The target was a SET domain-containing protein from Candidatus Kaiserbacteria: MSSEPHAVRPRPGLGSGLFAARRFLKGEFVVEYTGERIPTSYADTLSSRYLFEVDDAWTIDAGEERHKGRFVNHSCAPNCEASARGGRIFIHAARAIAAGEELTIDYGDEYFDEFIRPVGCKCRQCSEQ

The starting design was an 86-residue minibinder: QNILKMFENVLNDAADQPHIQLRMLRLFRANPLKYEPYVPIFEELLEKKKKEKEELGIEDPELDWAIKIGERLIEILKEAIEKAKQ

Backbone model:
Amino acid sequence: MSSEPHAVRPRPGLGSGLFAARRFLKGEFVVEYTGERIPTSYADTLSSRYLFEVDDAWTIDAGEERHKGRFVNHSCAPNCEASARGGRIFIHAARAIAAGEELTIDYGDEYFDEFIRPVGCKCRQCSEQ
Amino acid sequence: QNILKMFENVLNDAADQPHIQLRMLRLFRANPLKYEPYVPIFEELLEKKKKEKEELGIEDPELDWAIKIGERLIEILKEAIEKAKQ
């Protein structure tokens, strides 16, 4: 028996995202960024879009679609937070999340400073300002 | 050629998942002269994408985003090359 807590859905003009299928409480586990664990130096040789660097040594390759964490997009006003523990990446609700909301994280200051600030952001919060 | 495929992925995919963009930035800044021969190739790919946008004749936010990111990546590489040559 499965009751999926989240679903992959298309976003008009913005690719796919991961959406809450039920309510999440602040601090509740949402999804793990699962994938094949590979050396970070080897990850430099890959063209996959779904590489999540855990640390200098290890990167997670979520190349297969079954890895739902790969669908969590960036937001400048995120409702989730990613954290590393034991070589794994866990995503938790940073606030209460209603069913139907897109699940998002902040990909960090480097991404913001190098791409978001000079280019602009596609997230709904930024596009409405 | 992996870096070319990365750049093509940036131009062809509007997903707001920054892993490949950040990886390219780090590669370019760590070894800019290694990637200098790719500048004209990246520029050609970018111009092809811009021509596709013009031929469509409609507003396409995904295509606009992809073009802006591609331009930013080329800018990052050119700046790193210039710094490395000084």

The site combined a stretch running from the target's Asp44 through Arg49 to Glu53 with a helical region bearing Glu110, Tyr111, Glu114, Phe115 and Val119. The binder's first helix lay against target Ser47, the following loop passed Arg49 and Tyr50, the second helix bridged the two regions, and the fourth covered Phe115 and Val119.

All structures and binding outcomes here are predictions, with no experimental measurement behind them. Each mutant was compared with the baseline, the best design up to that point.

## A14Y/Q17D

In the binder's loop, Ala14 had no lasting contact with the target, while Gln17 lay against Tyr50 and hydrogen-bonded to the Arg70 backbone. In the A14Y/Q17D mutant, predicted binding was stronger than in the starting design, and it became the baseline.

Tyr14 rested on target Ser48 and Arg49, and Asp17 met Arg49 and hydrogen-bonded to the Tyr50 backbone. Binder Asp16 replaced Asp13 as the salt-bridge partner of Arg49. An aromatic face and an added negative charge both plausibly suited an arginine, but their contributions could not be separated.

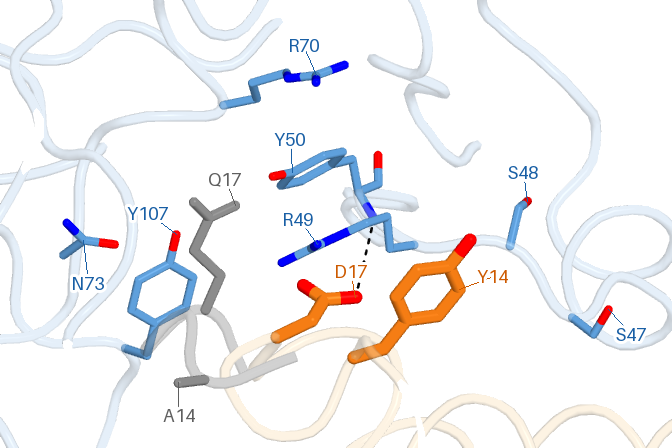
A14Y/Q17D near target Ser48, Arg49, Tyr50 and Arg70, with old side chains in gray, new ones in orange and target residues in blue. Dashes in these pictures mark polar contacts in a single prediction; a bond that most other predictions lack is treated as absent in the text.

## H19N

His19, in the binder's second helix, nestled among target Tyr50, Leu51, Phe52 and Tyr107. H19N was expected to weaken binding greatly and was discarded.

Asn19 kept Leu51 and Phe52 but lost both tyrosines. A small amide probably could not fill this aromatic niche as the ring had.

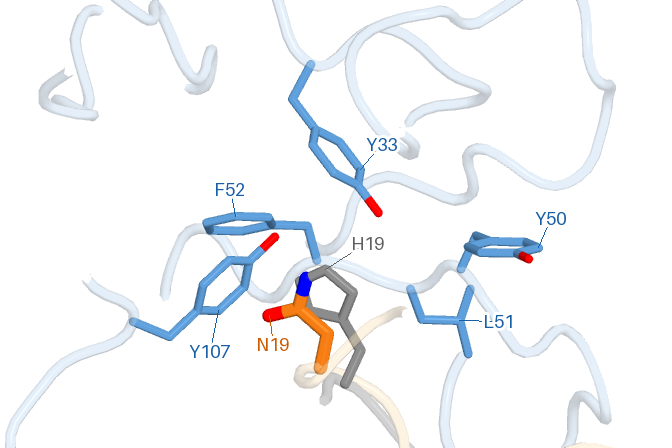
H19N with target Tyr50, Leu51, Phe52 and Tyr107.

## Y14H

The binder's Tyr14 covered target Ser48 and Arg49. Predicted affinity fell sharply with Y14H, so tyrosine stayed.

His14 found no stable partner, and binder Asp16 and Asp17 lost their hold on Arg49. The smaller, more polar ring apparently failed to keep the loop seated.

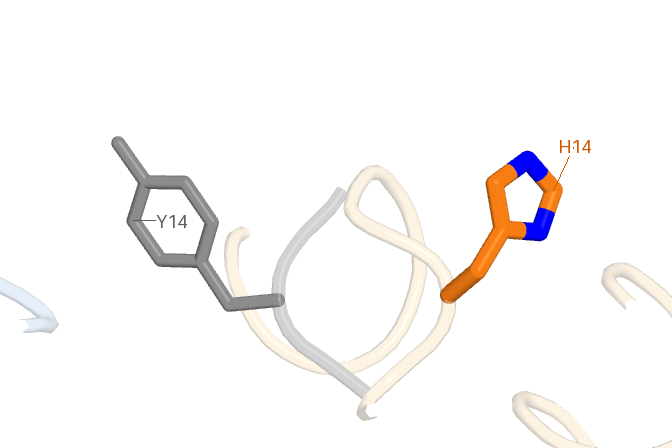
Y14H, with the old binder laid onto the new pose and no target residue near enough to draw.

## R26H

Arg26, in the binder's second helix, formed salt bridges with target Glu53 and Glu110. Between R26H and the baseline, the predicted advantage lay heavily with the baseline.

His26 touched and hydrogen-bonded to Glu110, but both bridges were gone. Short and mostly uncharged, histidine was probably ill suited to spanning these carboxylates.

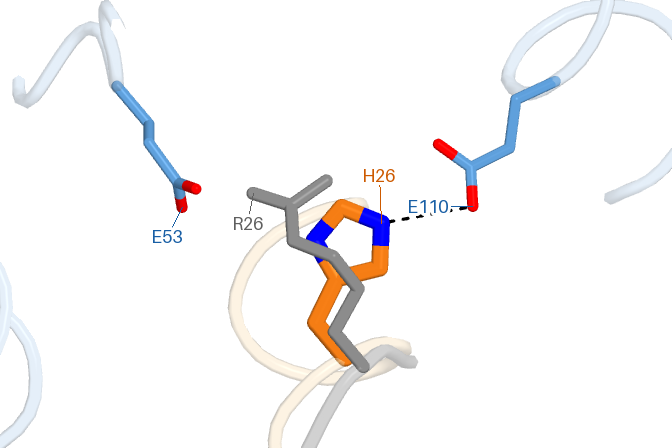
R26H with target Glu53 and Glu110.

## Q21L

Gln21, also in the second helix, leaned on target Phe115. If tested, Q21L would be expected to come out far ahead of the baseline, and it was carried forward.

Leu21 met the same ring, while binder Arg26 traded Glu110 for Asp44. The likely gain was in the nature of the contact: a hydrocarbon can cover phenylalanine without the cost of stripping water from an amide.

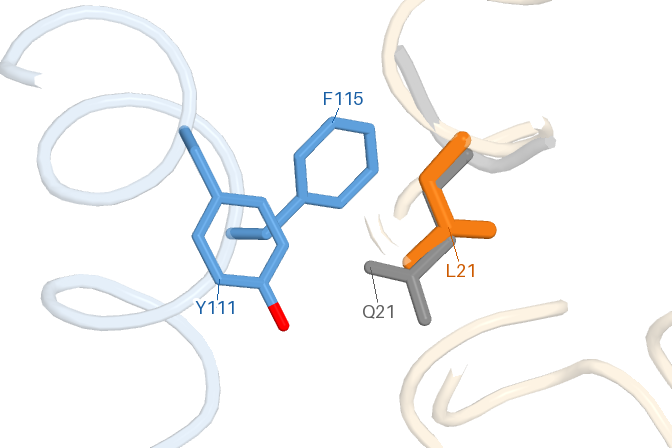
Q21L with target Tyr111 and Phe115.

## Y14W

Tyr14 still lay over target Ser48 and Arg49. In the Y14W mutant, the modelled association was weaker than in the baseline, which was retained.

Trp14 reached the same residues, but binder Asn9 and Arg23 lost hydrogen bonds to the target backbone. The bulkier ring may have displaced its neighbours. Together with the histidine result, this suggested that tyrosine was about the size the position could use.

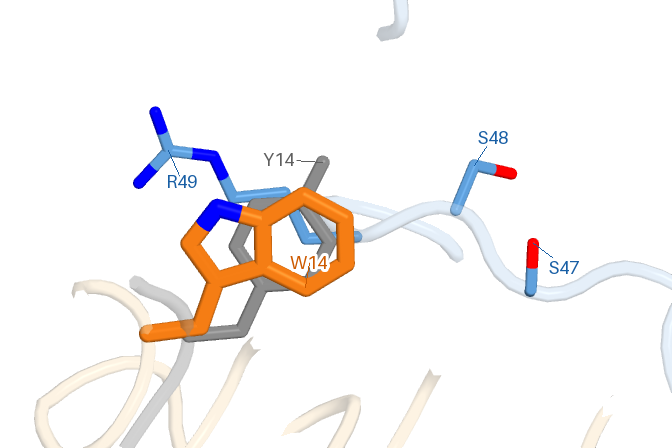
Y14W with target Ser47, Ser48 and Arg49.

## E62Q

Glu62, in the binder's fourth helix, touched target Gly13. E62Q was expected to leave binding about as it was and was not adopted.

Gln62 only grazed Gly13 and Gly15. Neither the charge nor this peripheral contact seemed to matter much.

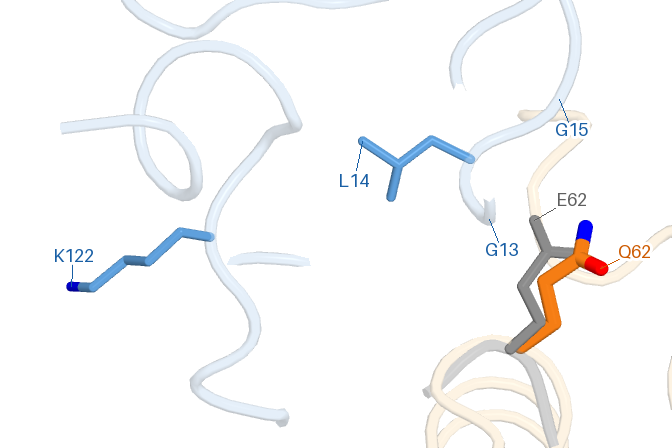
E62Q with target Gly13, Leu14, Gly15 and Lys122.

## L25M

Leu25, in the binder's second helix, sat against target Glu110, Glu114 and Phe115. L25M lowered the predicted affinity, and leucine remained.

Met25 had the same partners, so the contacts did not explain the loss. Its more flexible chain may have cost more to hold in place.

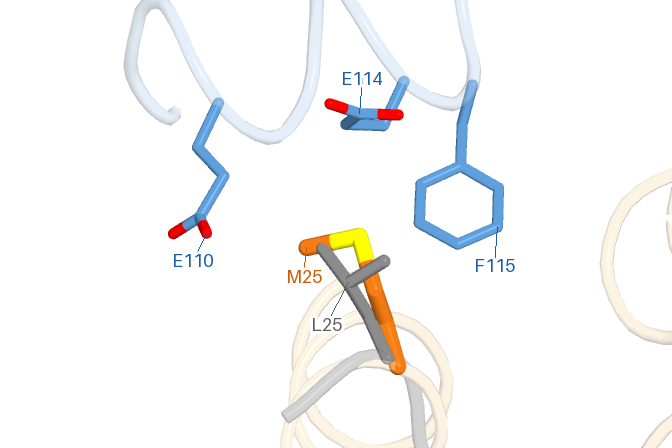
L25M with target Glu110, Glu114 and Phe115.

## I20K

Ile20, in the same helix, only brushed target Ser47 and Ser48. Set against I20K, the baseline held a large predicted advantage and was kept.

The mutant could not be placed reliably on the target, so its contacts were unknown. Lysine might have disturbed the binder's own packing or brought an unwelcome charge near target Arg49, but both ideas were conjecture.

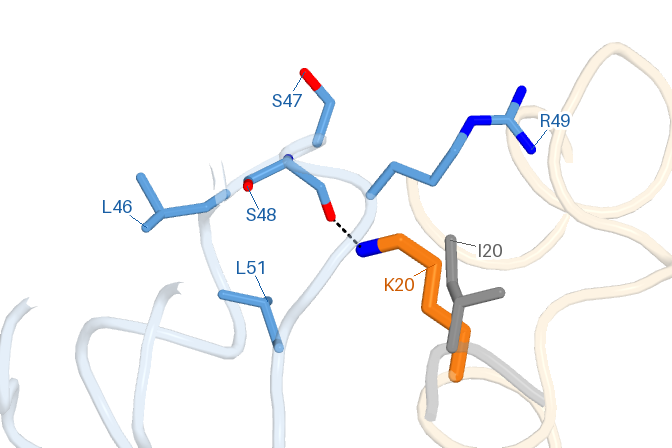
I20K with target Leu46, Ser47, Ser48, Arg49 and Leu51.

## W65Y

Trp65, in the binder's fourth helix, lay across target Val119, Gly120 and Lys122. In a test, W65Y would be expected to finish ahead of the baseline, and it joined the retained substitutions.

Tyr65 kept Val119 and Lys122 and hydrogen-bonded to the Gly120 backbone. It probably benefited from combining aromatic packing with a well-placed polar group.

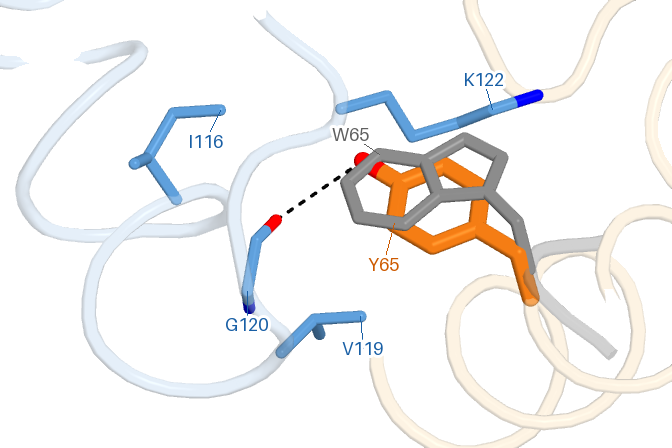
W65Y with target Val119, Gly120 and Lys122.

## L25A

The binder's Leu25 still adjoined target Glu110, Glu114 and Phe115. The L25A mutant was modelled as binding more weakly than the baseline and was set aside.

Ala25 reached only Phe115, and binder Tyr65 lost its hydrogen bond to Gly120. Since methionine had also fallen short, the position appeared to favor leucine's branched shape as well as its bulk.

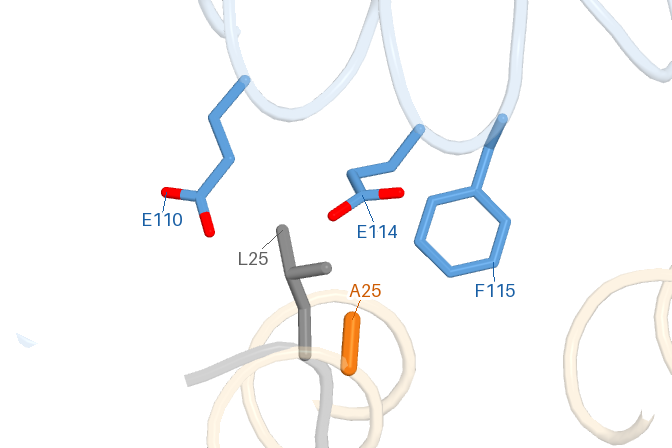
L25A with target Glu110, Glu114 and Phe115.

## D17N

Asp17, in the binder's loop, met target Arg49 and hydrogen-bonded to the Tyr50 backbone. D17N was expected to weaken binding severely, so aspartate stayed.

Asn17 scarcely reached either residue, and the salt bridge from binder Asp16 to Arg49 disappeared. Because asparagine nearly matches aspartate in shape, the result pointed to the carboxylate as an anchor for the loop.

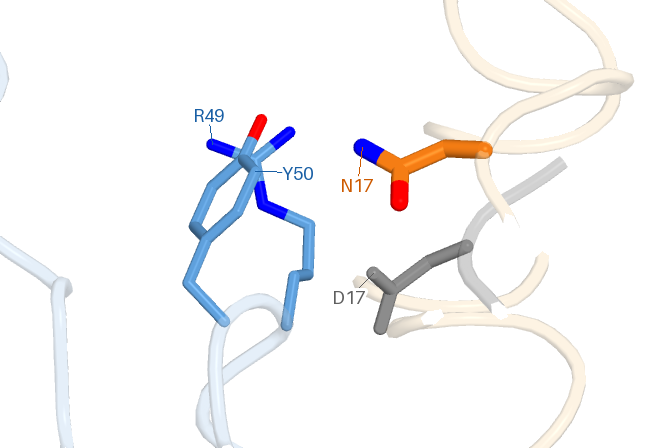
D17N with target Arg49 and Tyr50.

## N2T

Asn2, near the binder's amino terminus, by now only skimmed target Thr45 and Ser47. Predicted affinity was essentially unchanged by N2T, and the baseline stood.

Thr2 settled against Thr45 and Leu46 and hydrogen-bonded to the Thr45 backbone, while binder Tyr65 lost its bond to Gly120. The changes may have cancelled, or contacts at a mobile chain end may have been worth little.

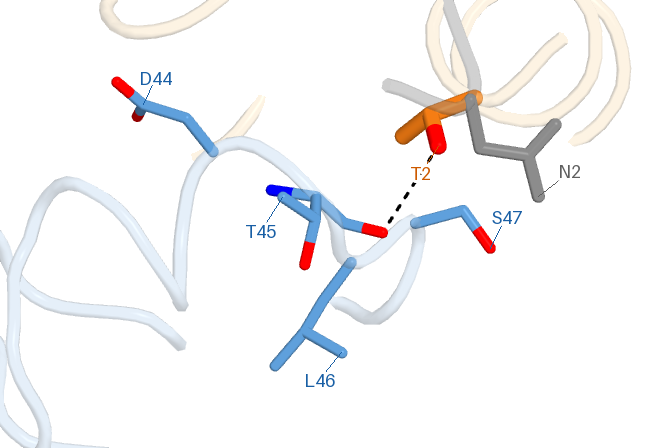
N2T with target Thr45, Leu46 and Ser47.

## I69M/R72Y

In the binder's fourth helix, Ile69 touched target Val119. Arg72 lay along Phe115, Pro118 and Val119 and held Glu114 through a salt bridge and a backbone hydrogen bond. Between I69M/R72Y and the baseline, predicted binding strongly favored the baseline, which was kept.

Met69 added contact with Phe115, and Tyr72 preserved the packing and hydrogen bond but could not form the salt bridge. The lost charge was a plausible cause, although neither substitution was examined alone.

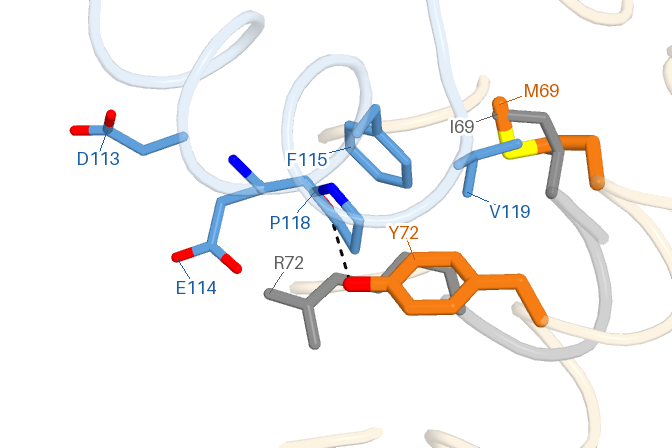
I69M/R72Y with target Glu114, Phe115, Pro118 and Val119.

## M24L

Met24, in the binder's second helix, made no persistent contact with the target. Put to a test, M24L would be expected to come out roughly level with the baseline, and it was not retained.

Leu24 likewise stayed off the interface, where exchanging similar hydrophobic residues presumably changed little.

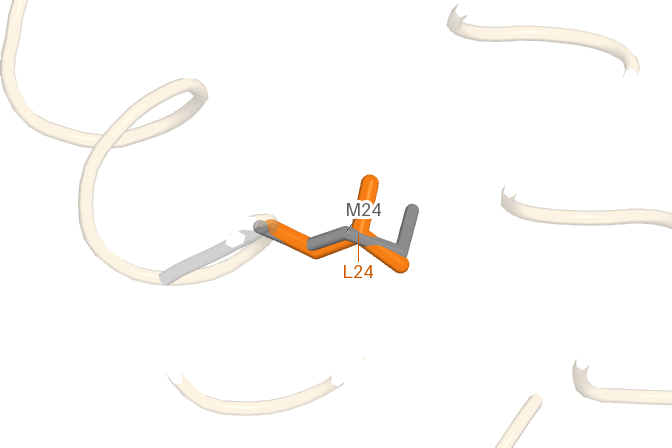
M24L, with no target residue near enough to draw.

## D16N

Asp16, in the binder's loop, formed a salt bridge with target Arg49. In the D16N mutant, predicted binding was weaker than in the baseline, and aspartate was kept.

Asn16 made only glancing contact with target Leu14, Tyr111 and Lys122. Without its charge, the side chain apparently had little to draw it toward Arg49.

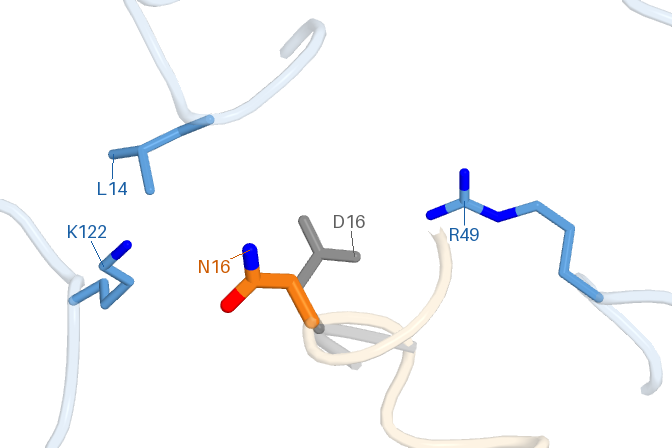
D16N with target Leu14, Arg49 and Lys122.

## The resulting design

The best design carried A14Y/Q17D/Q21L/W65Y. It had a confidently modelled interface and was predicted to bind far better than the starting design.

Its sequence was: QNILKMFENVLNDYADDPHILLRMLRLFRANPLKYEPYVPIFEELLEKKKKEKEELGIEDPELDYAIKIGERLIEILKEAIEKAKQ

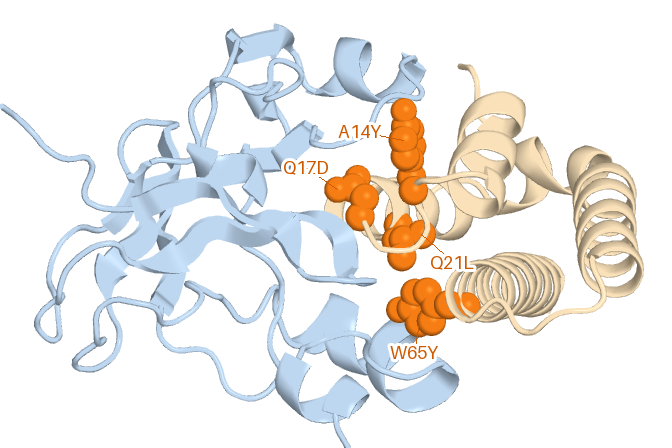
The final complex, with the target in pale blue, the binder in pale orange and the side chains that differ from the start as orange spheres.

Around target Arg49 and Tyr50, the predictions favored a binder loop with tyrosine at position 14 and aspartates at 16 and 17, followed by His19 in the aromatic niche. Against target Phe115, they favored leucines at binder positions 21 and 25, and beside target Gly120, tyrosine at 65. The target's acidic residues appeared to call for long, positive side chains: the binder's Arg26 for Asp44 and Glu53 and, less certainly, its Arg72 for Glu114.

The predictions argued against neutralizing those charges, exchanging the ring of Tyr14 for a smaller or larger one, shrinking His19, replacing Leu25 with alanine or methionine, or putting lysine at position 20. Binder positions 2, 24 and 62 tolerated the conservative substitutions tried but offered no predicted gain.